Student: The target is glycine cleavage system protein H from Methylophaga aminisulfidivorans: MVFSPELLSYTRSHLWLALDKDIARIGITEFMQDQLSQIDFLTLPLPGKHYEAGEPIITLESRKSAIEIRMPYSASVVSINEQLQERPQLINQDPFGDGWLCCLDSFSASLINHLIMSYEAYEAMLDG

The starting minibinder is: MSPEMRGLYRAREQVGELMRDARELGDRKNLRRLQRVHRFLSRFIAGQYPGLSKRMVLAAAQQYVARLQAVFARQRAAQ

The two are predicted to dock like this:
């Protein structure tokens, strides 16, 4: 599945969100995966568990660096991309498609509107 | 034809109109973005992404169209 980047929402922490009702699928952007280089290991959150905004939910590790992905808004994890447990490199190969990370419930644009931006705004941020 | 499919065809038509606007304005960056969206909508309308919600794709496409229409209106007014 490949969603056009222009149709996604973005955060300053280099996450993309694909929104369906009150569910958000999230992943990292092409820019972020390029900065990390090949990801060799990750940890994923627990399906069904609730996390507060800002809480670390995912670690991504490459030979050169490790980062934490923090919860973008308080919600429960609906599902995870189980393919990543054996194939973390999907994040590098297809960050907007098969490299998705997890789905979160309880999305409300009014709660995170100050945190999300358009594709055009995100690209401008990267250039600036 | 469902209202969502009618809206998707309309949104793709509007993206095509915006591509002509981008060419007239010399906005190469937005022209390339619009071309990618046009291709995505064509593939979606053709059924290549059955796991994506029609309602979600239509809403996202309509928001994008409105956003780019506003951008080009401002660019033309500045000329």
């Amino acid at each position: 599945m490949v969603f056009s980047p222009e149709l996604l929402s973005y955060t300053r922490s280099h996450l993309w969100l694909a929104l369906d009702k009150d569910i958000a699928r999230i992943g990292i952007t092409e820019f972020m995966q390029d900065q990390l280089s090949q990801i060799d290991f990750l940890t994923l959150p627990l399906p069904g568990k609730h996390y507060e905004a800002g809480e670390p939910i995912i670690t991504l590790e490459s030979r050169k660096s490790a980062i934490e992905i923090r919860m973008p808004y308080s919600a429960s994890v609906v599902s995870i991309n189980e393919q990543l447990q054996e194939r973390p490199q999907l994040i590098n190969q297809d960050p907007f498609g098969d490299g998705w990370l997890c789905c979160l419930d309880s999305f409300s644009a009014s709660l995170i509107n100050h945190l999300i931006m358009s594709y055009e705004a995100y690209e401008a941020m990267l250039d600036g | 034809m469902s209202p969502e499919m009618r809206g998707l065809y309309r949104a793709r038509e509007q993206v095509g109109e915006l591509m002509r606007d981008a060419r007239e304005l010399g906005d190469r960056k937005n022209l390339r973005r619009l071309q990618r969206v046009h291709r995505f909508l064509s593939r979606f309308i053709a059924g290549q992404y059955p796991g994506l919600s029609k309602r979600m794709v239509l809403a996202a496409a309509q928001q994008y169209v409105a956003r780019l229409q506003a951008v080009f209106a401002r660019q033309r007014a500045a000329q």

Tutor: Every structure and binding outcome here is a prediction from a modelled interface, not a measurement.

Student: Is the variant with Asp27Asn, Gln35Glu, Phe40Ala and Ser53Asp expected to keep, gain or lose binding?

Tutor: It is likely to lose binding. The binder's Phe40 lies against target Phe3, Ser4 and Leu7, whereas alanine reaches only Phe3. Asp53 also puts a negative charge near target Asp20, while positions 27 and 35 make no lasting contact. Lost hydrophobic cover is a plausible cause, though the changes come together.

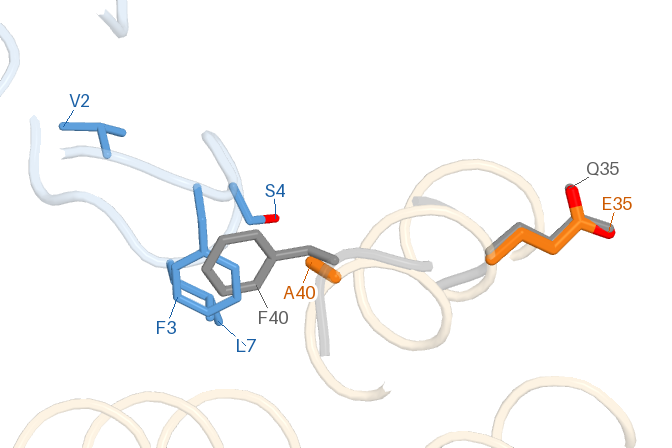
Phe40Ala and Gln35Glu with target Phe3, Ser4 and Leu7, showing old side chains in gray, new ones in orange and target residues in blue. In every panel, a dashed line is a polar contact in that particular model; only those that persist from model to model count as bonds in the text.

Student: Does Lys29Gln with Arg36Lys, Phe40Met and Ala61Val improve on the working design?

Tutor: No, it is a large predicted step backward, with no reliable placement on the target. Glutamine cannot keep Lys29's salt bridge to target Asp127. Arg36's pairing with target Glu6 and Phe40's aromatic packing may also be hard to replace.

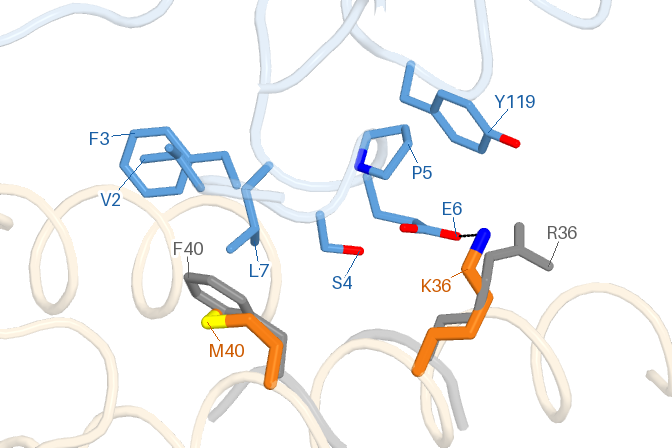
Phe40Met and Arg36Lys with target Phe3, Ser4, Glu6 and Leu7.

Student: Verdict on Arg55His, Met56Phe, Arg67His and Leu68Phe?

Tutor: Strongly detrimental in the prediction, leaving the docking uncertain. The binder's Arg55 and Arg67 form salt bridges with target Asp20 and Glu120, respectively. Histidine is shorter and mostly uncharged, so it probably sustains neither, although the two new phenylalanines could share the blame.

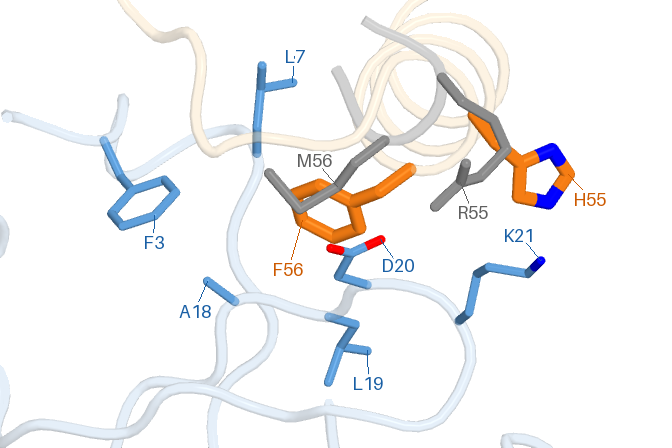
Met56Phe and Arg55His with target Phe3, Leu19, Asp20 and Lys21.

Student: Do Ala61His, Tyr64Arg, Arg67His and Leu68Phe compromise binding?

Tutor: Yes, predicted binding falls sharply, and no convincing complex emerges. The binder's Tyr64 rests on target Glu6 and Leu7. Beside it, Arg67 hydrogen-bonds to the Glu6 backbone and touches target Ser118, as well as pairing with Glu120. Replacing both probably dismantles this part of the interface.

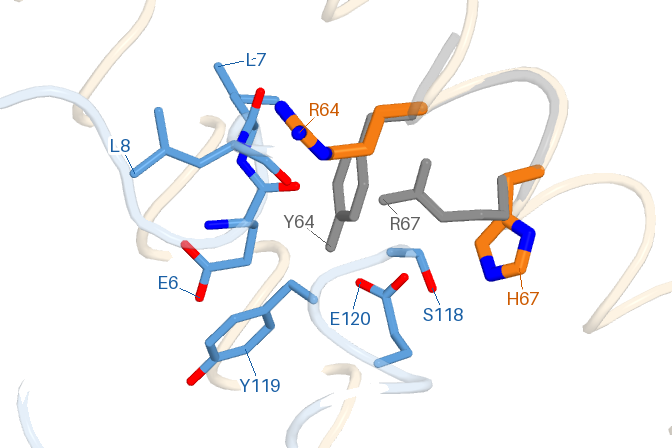
Tyr64Arg and Arg67His, laid onto the earlier design's pose, with target Glu6, Leu7, Ser118 and Glu120.

Student: What is expected of Ala60Met with Gln63Arg?

Tutor: It is likely to gain binding, and becomes the working design. The binder's Ala60 only grazes target Phe3 and Leu7, but methionine packs against both and reaches Ala18. Arg63 adds light contact with target Leu7 and Leu19. Filling hydrophobic space looks like the main benefit, though neither change is tried alone.

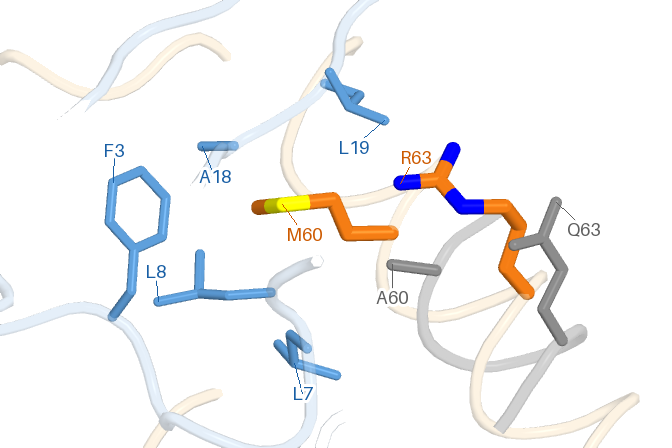
Ala60Met and Gln63Arg with target Phe3, Leu7, Ala18 and Leu19.

Student: Is Ser53Asp by itself an improvement?

Tutor: No, it is predicted to be on par, so serine stays. The aspartate sits near the like charge of target Asp20, and binder Arg55 loses its salt bridge to that residue. This suggests the bridge is dispensable, and that Ser53Asp contributes little to the first variant's loss.

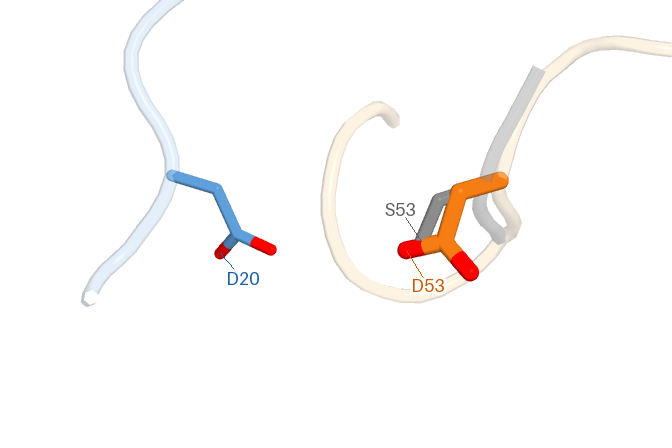
Ser53Asp with target Asp20.

Student: Your verdict on Ser53Tyr, Met56Ser, Ala61Pro and Leu68Thr?

Tutor: Predicted to be detrimental. The binder's Met56 packs against target Phe3 and Asp20. Serine gains a backbone hydrogen bond with Asp20 but gives up Phe3. Tyr53 and Thr68 make no lasting contact, and Pro61 may distort the binder's third helix, so several causes are possible.

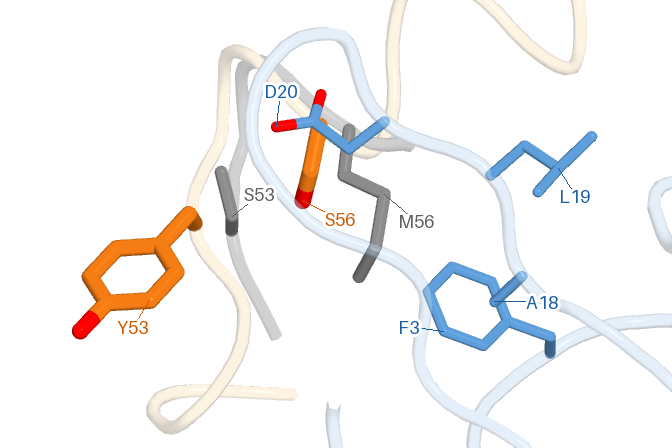
Met56Ser and Ser53Tyr with target Phe3, Leu19 and Asp20.

Student: Does Phe44Ile compromise binding?

Tutor: No, it is a predicted improvement and is carried forward. Neither side chain at this position in the binder's second helix keeps contact with the target, so the contacts do not explain the gain.

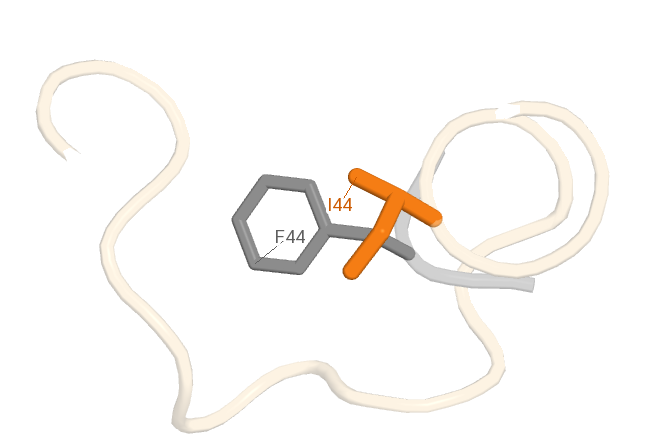
Phe44Ile, with no target residue close enough to be drawn.

Student: Should Val37Glu with Phe40Val keep, gain or lose binding?

Tutor: It is likely to lose a great deal, and the model cannot settle on a binding arrangement. The binder's Val37 sits against target Glu6 and Leu7, so glutamate would bring a negative charge beside an acid and a hydrophobic side chain. Val40 also offers less surface to cover target Phe3.

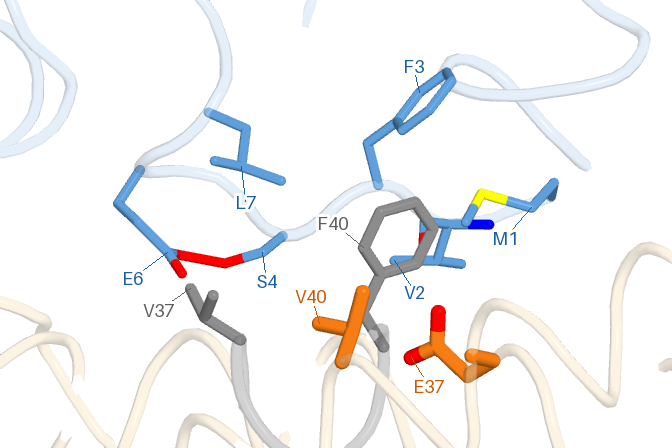
Phe40Val and Val37Glu with target Phe3, Ser4, Glu6 and Leu7.

Student: Are Asn30Phe, Arg36Pro, Met60Ala and Tyr64Met an improvement?

Tutor: No, they are a major computed setback, with no dependable docking. Proline removes the binder's Arg36 salt bridge to target Glu6 and may kink the second helix. Ala60 undoes the added hydrophobic filling, and Met64 removes a ring from target Leu7. Their separate costs are unknown.

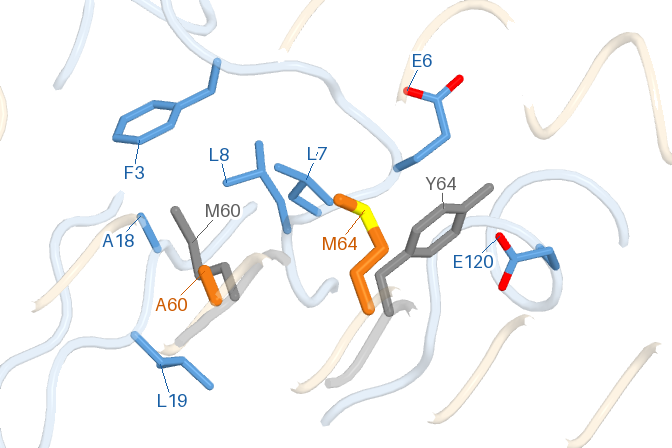
Met60Ala and Tyr64Met, laid onto the earlier design's pose, with target Phe3, Glu6, Leu7 and Ala18.

Student: And the verdict on Leu52Ile with Arg63Asn?

Tutor: Neutral in the prediction, so neither is kept. Binder position 52 still touches target Phe3, exchanging Val2 for Met1, while Asn63 loses arginine's faint contact with target Leu19. That tolerance hints that Met60 supplies most of the earlier paired gain.

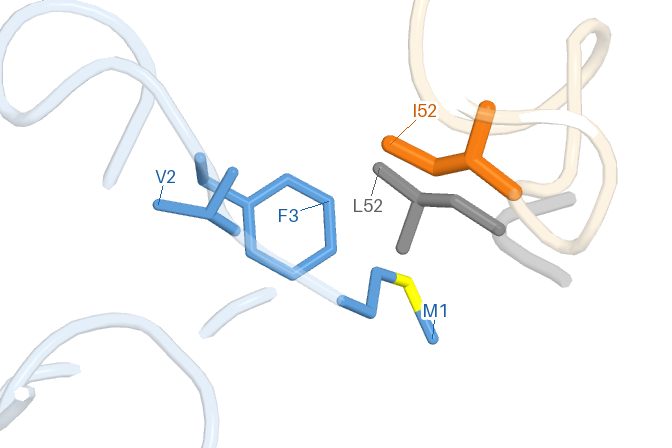
Leu52Ile with target Met1, Val2 and Phe3.

Student: Does Met56Phe with Leu68Thr compromise binding?

Tutor: Yes, predicted binding weakens. The binder's Phe56 keeps target Phe3 and Asp20 and adds Ala18 and Leu19, so more contact is not automatically better. The ring may fit awkwardly, or Thr68 may be responsible, since it loses leucine's light touch on target Glu120.

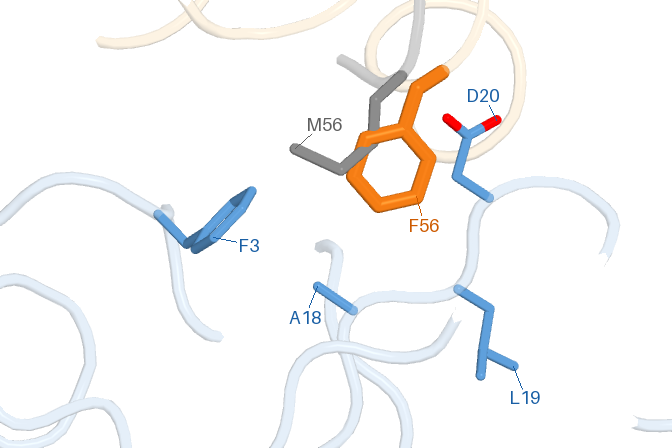
Met56Phe with target Phe3, Ala18, Leu19 and Asp20.

Student: How is Phe40Leu with Arg55Glu expected to fare?

Tutor: It is likely to lose binding. The binder's Leu40 holds only target Ser4, letting go of Phe3 and Leu7, and Met60 slips away from target Ala18. Glu55 loses the bridge to target Asp20, but that seemed dispensable earlier, making the missing ring the stronger suspect.

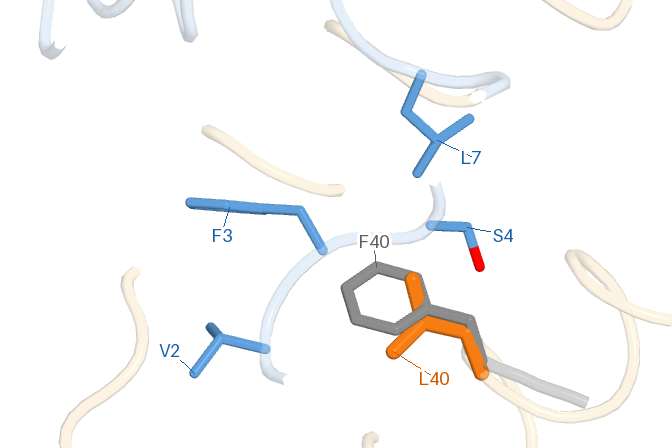
Phe40Leu with target Phe3, Ser4 and Leu7.

Student: Is Arg33Lys with Leu52Met an improvement?

Tutor: No, it is a large predicted step backward. The binder's Lys33 keeps the salt bridge to target Glu123 and the packing on Glu6 and Tyr119, but loses Glu120. Met52 touches the same residues as leucine. The visible difference is small for such a drop, though arginine's broad, flat tip may matter beyond its charge.

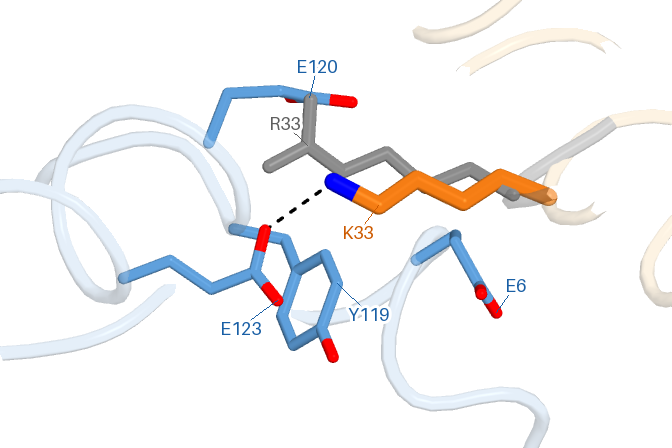
Arg33Lys with target Glu6, Tyr119, Glu120 and Glu123.

Student: Verdict on Tyr49Asp, Leu52Glu, Met56Leu and Ala61Ser?

Tutor: Predicted to be beneficial, and all four join the working design. The binder's Asp49 rests against target Met1, replacing tyrosine's hydrogen bond to that backbone and its contact with Val2. Binder Val57 now reaches Met1 too, while Glu52 leaves the interface. Leu56 retains target Phe3 and Asp20, and Ser61 still grazes Leu7. The target's N-terminus may sit more comfortably, but no single change can be credited.

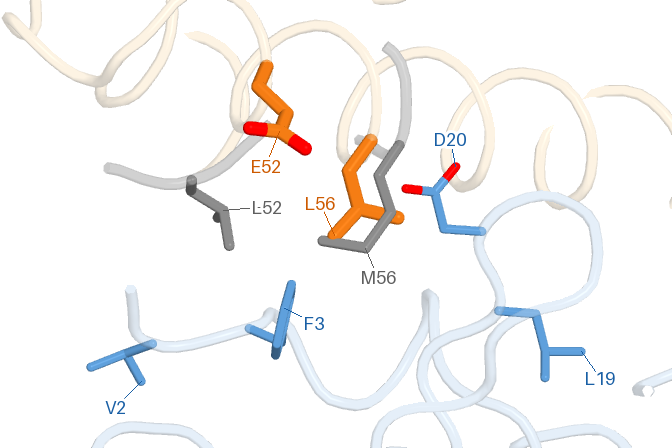
Met56Leu and Leu52Glu with target Val2, Phe3, Leu19 and Asp20.

Student: Does Val37Asn compromise binding?

Tutor: Yes, severely in the prediction, with no trustworthy placement. This lone change puts a polar amide where the binder's valine packs against target Glu6 and Leu7. Together with the glutamate variant, it suggests the position needs a nonpolar side chain.

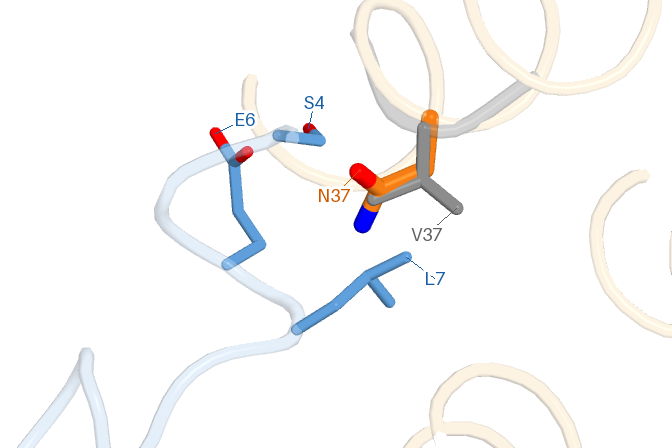
Val37Asn, laid onto the earlier design's pose, with target Ser4, Glu6 and Leu7.

Student: Is Arg33Trp with Arg67Lys expected to keep, gain or lose binding?

Tutor: It is likely to lose heavily, and its docking is unresolved. Tryptophan cannot reproduce the binder's Arg33 salt bridge to target Glu123. Lys67 remains positive, but may struggle to reach both target Glu120 and the Glu6 backbone.

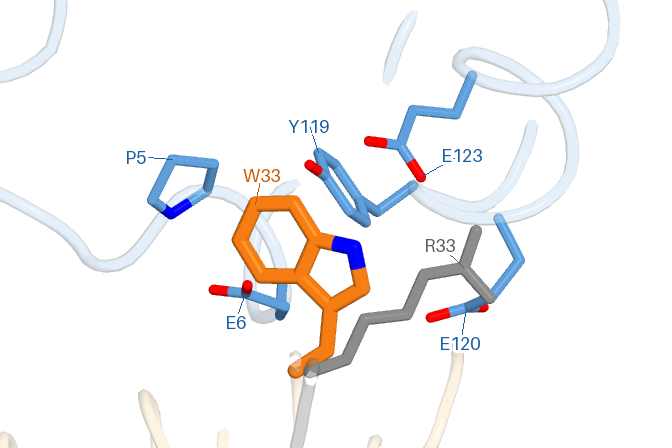
Arg33Trp, laid onto the earlier design's pose, with target Glu6, Tyr119, Glu120 and Glu123.

Student: Is Arg33Ile an improvement?

Tutor: No, predicted binding drops steeply, and no credible complex forms. This isolates binder position 33, where isoleucine offers neither charge nor reach to the target's Glu6, Glu120 and Glu123. Alongside the lysine and tryptophan variants, it points to a need for arginine itself.

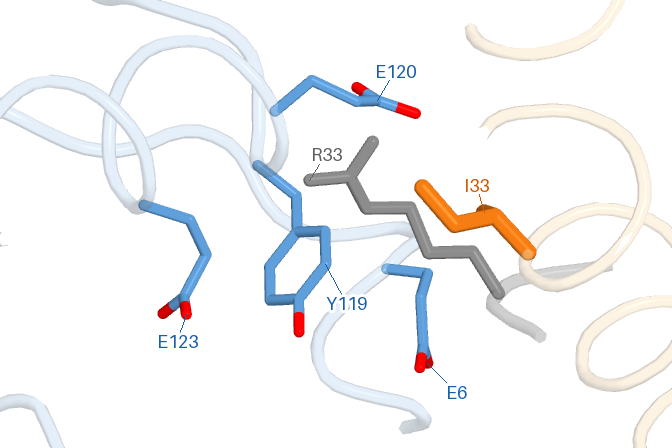
Arg33Ile with target Glu6, Tyr119, Glu120 and Glu123.

Student: Which design is best overall, and what does this target want?

Tutor: The best carries Phe44Ile, Tyr49Asp, Leu52Glu, Met56Leu, Ala60Met, Ala61Ser and Gln63Arg. It is predicted to bind far better than the start, with a confidently modelled interface: MSPEMRGLYRAREQVGELMRDARELGDRKNLRRLQRVHRFLSRIIAGQDPGESKRLVLAMSQRYVARLQAVFARQRAAQ

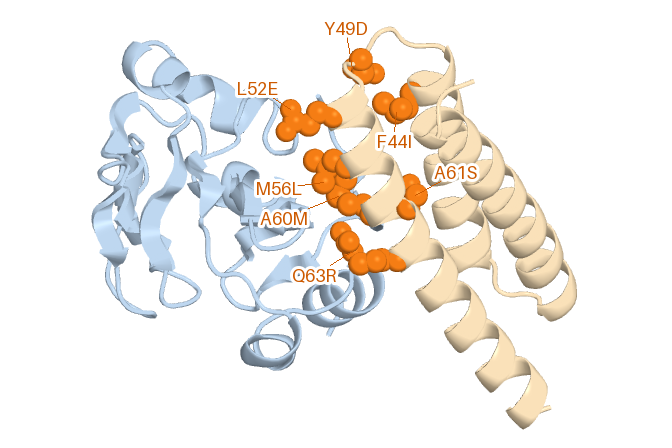
The final complex, with the target pale blue, the binder pale orange and side chains that differ from the start as orange spheres.

Tutor: The predictions favor hydrophobic cover over target Phe3 and Leu7. On the binder, that means small, nonpolar Val37, aromatic Phe40 and Tyr64, aliphatic Leu56, and a long Met60 reaching target Ala18.

They also favor positive charges facing the target's acids: binder Arg33 with Glu123, Arg36 with Glu6, Arg67 with Glu120, and Lys29 with Asp127. The evidence is firmest for Val37 and Arg33, the only ones of these anchors replaced alone. Binder positions 52, 53 and 63 appear more forgiving.

The predictions argue against polar side chains at 37, smaller ones at 40, prolines within the contacting helices, and replacing Arg33, even with lysine.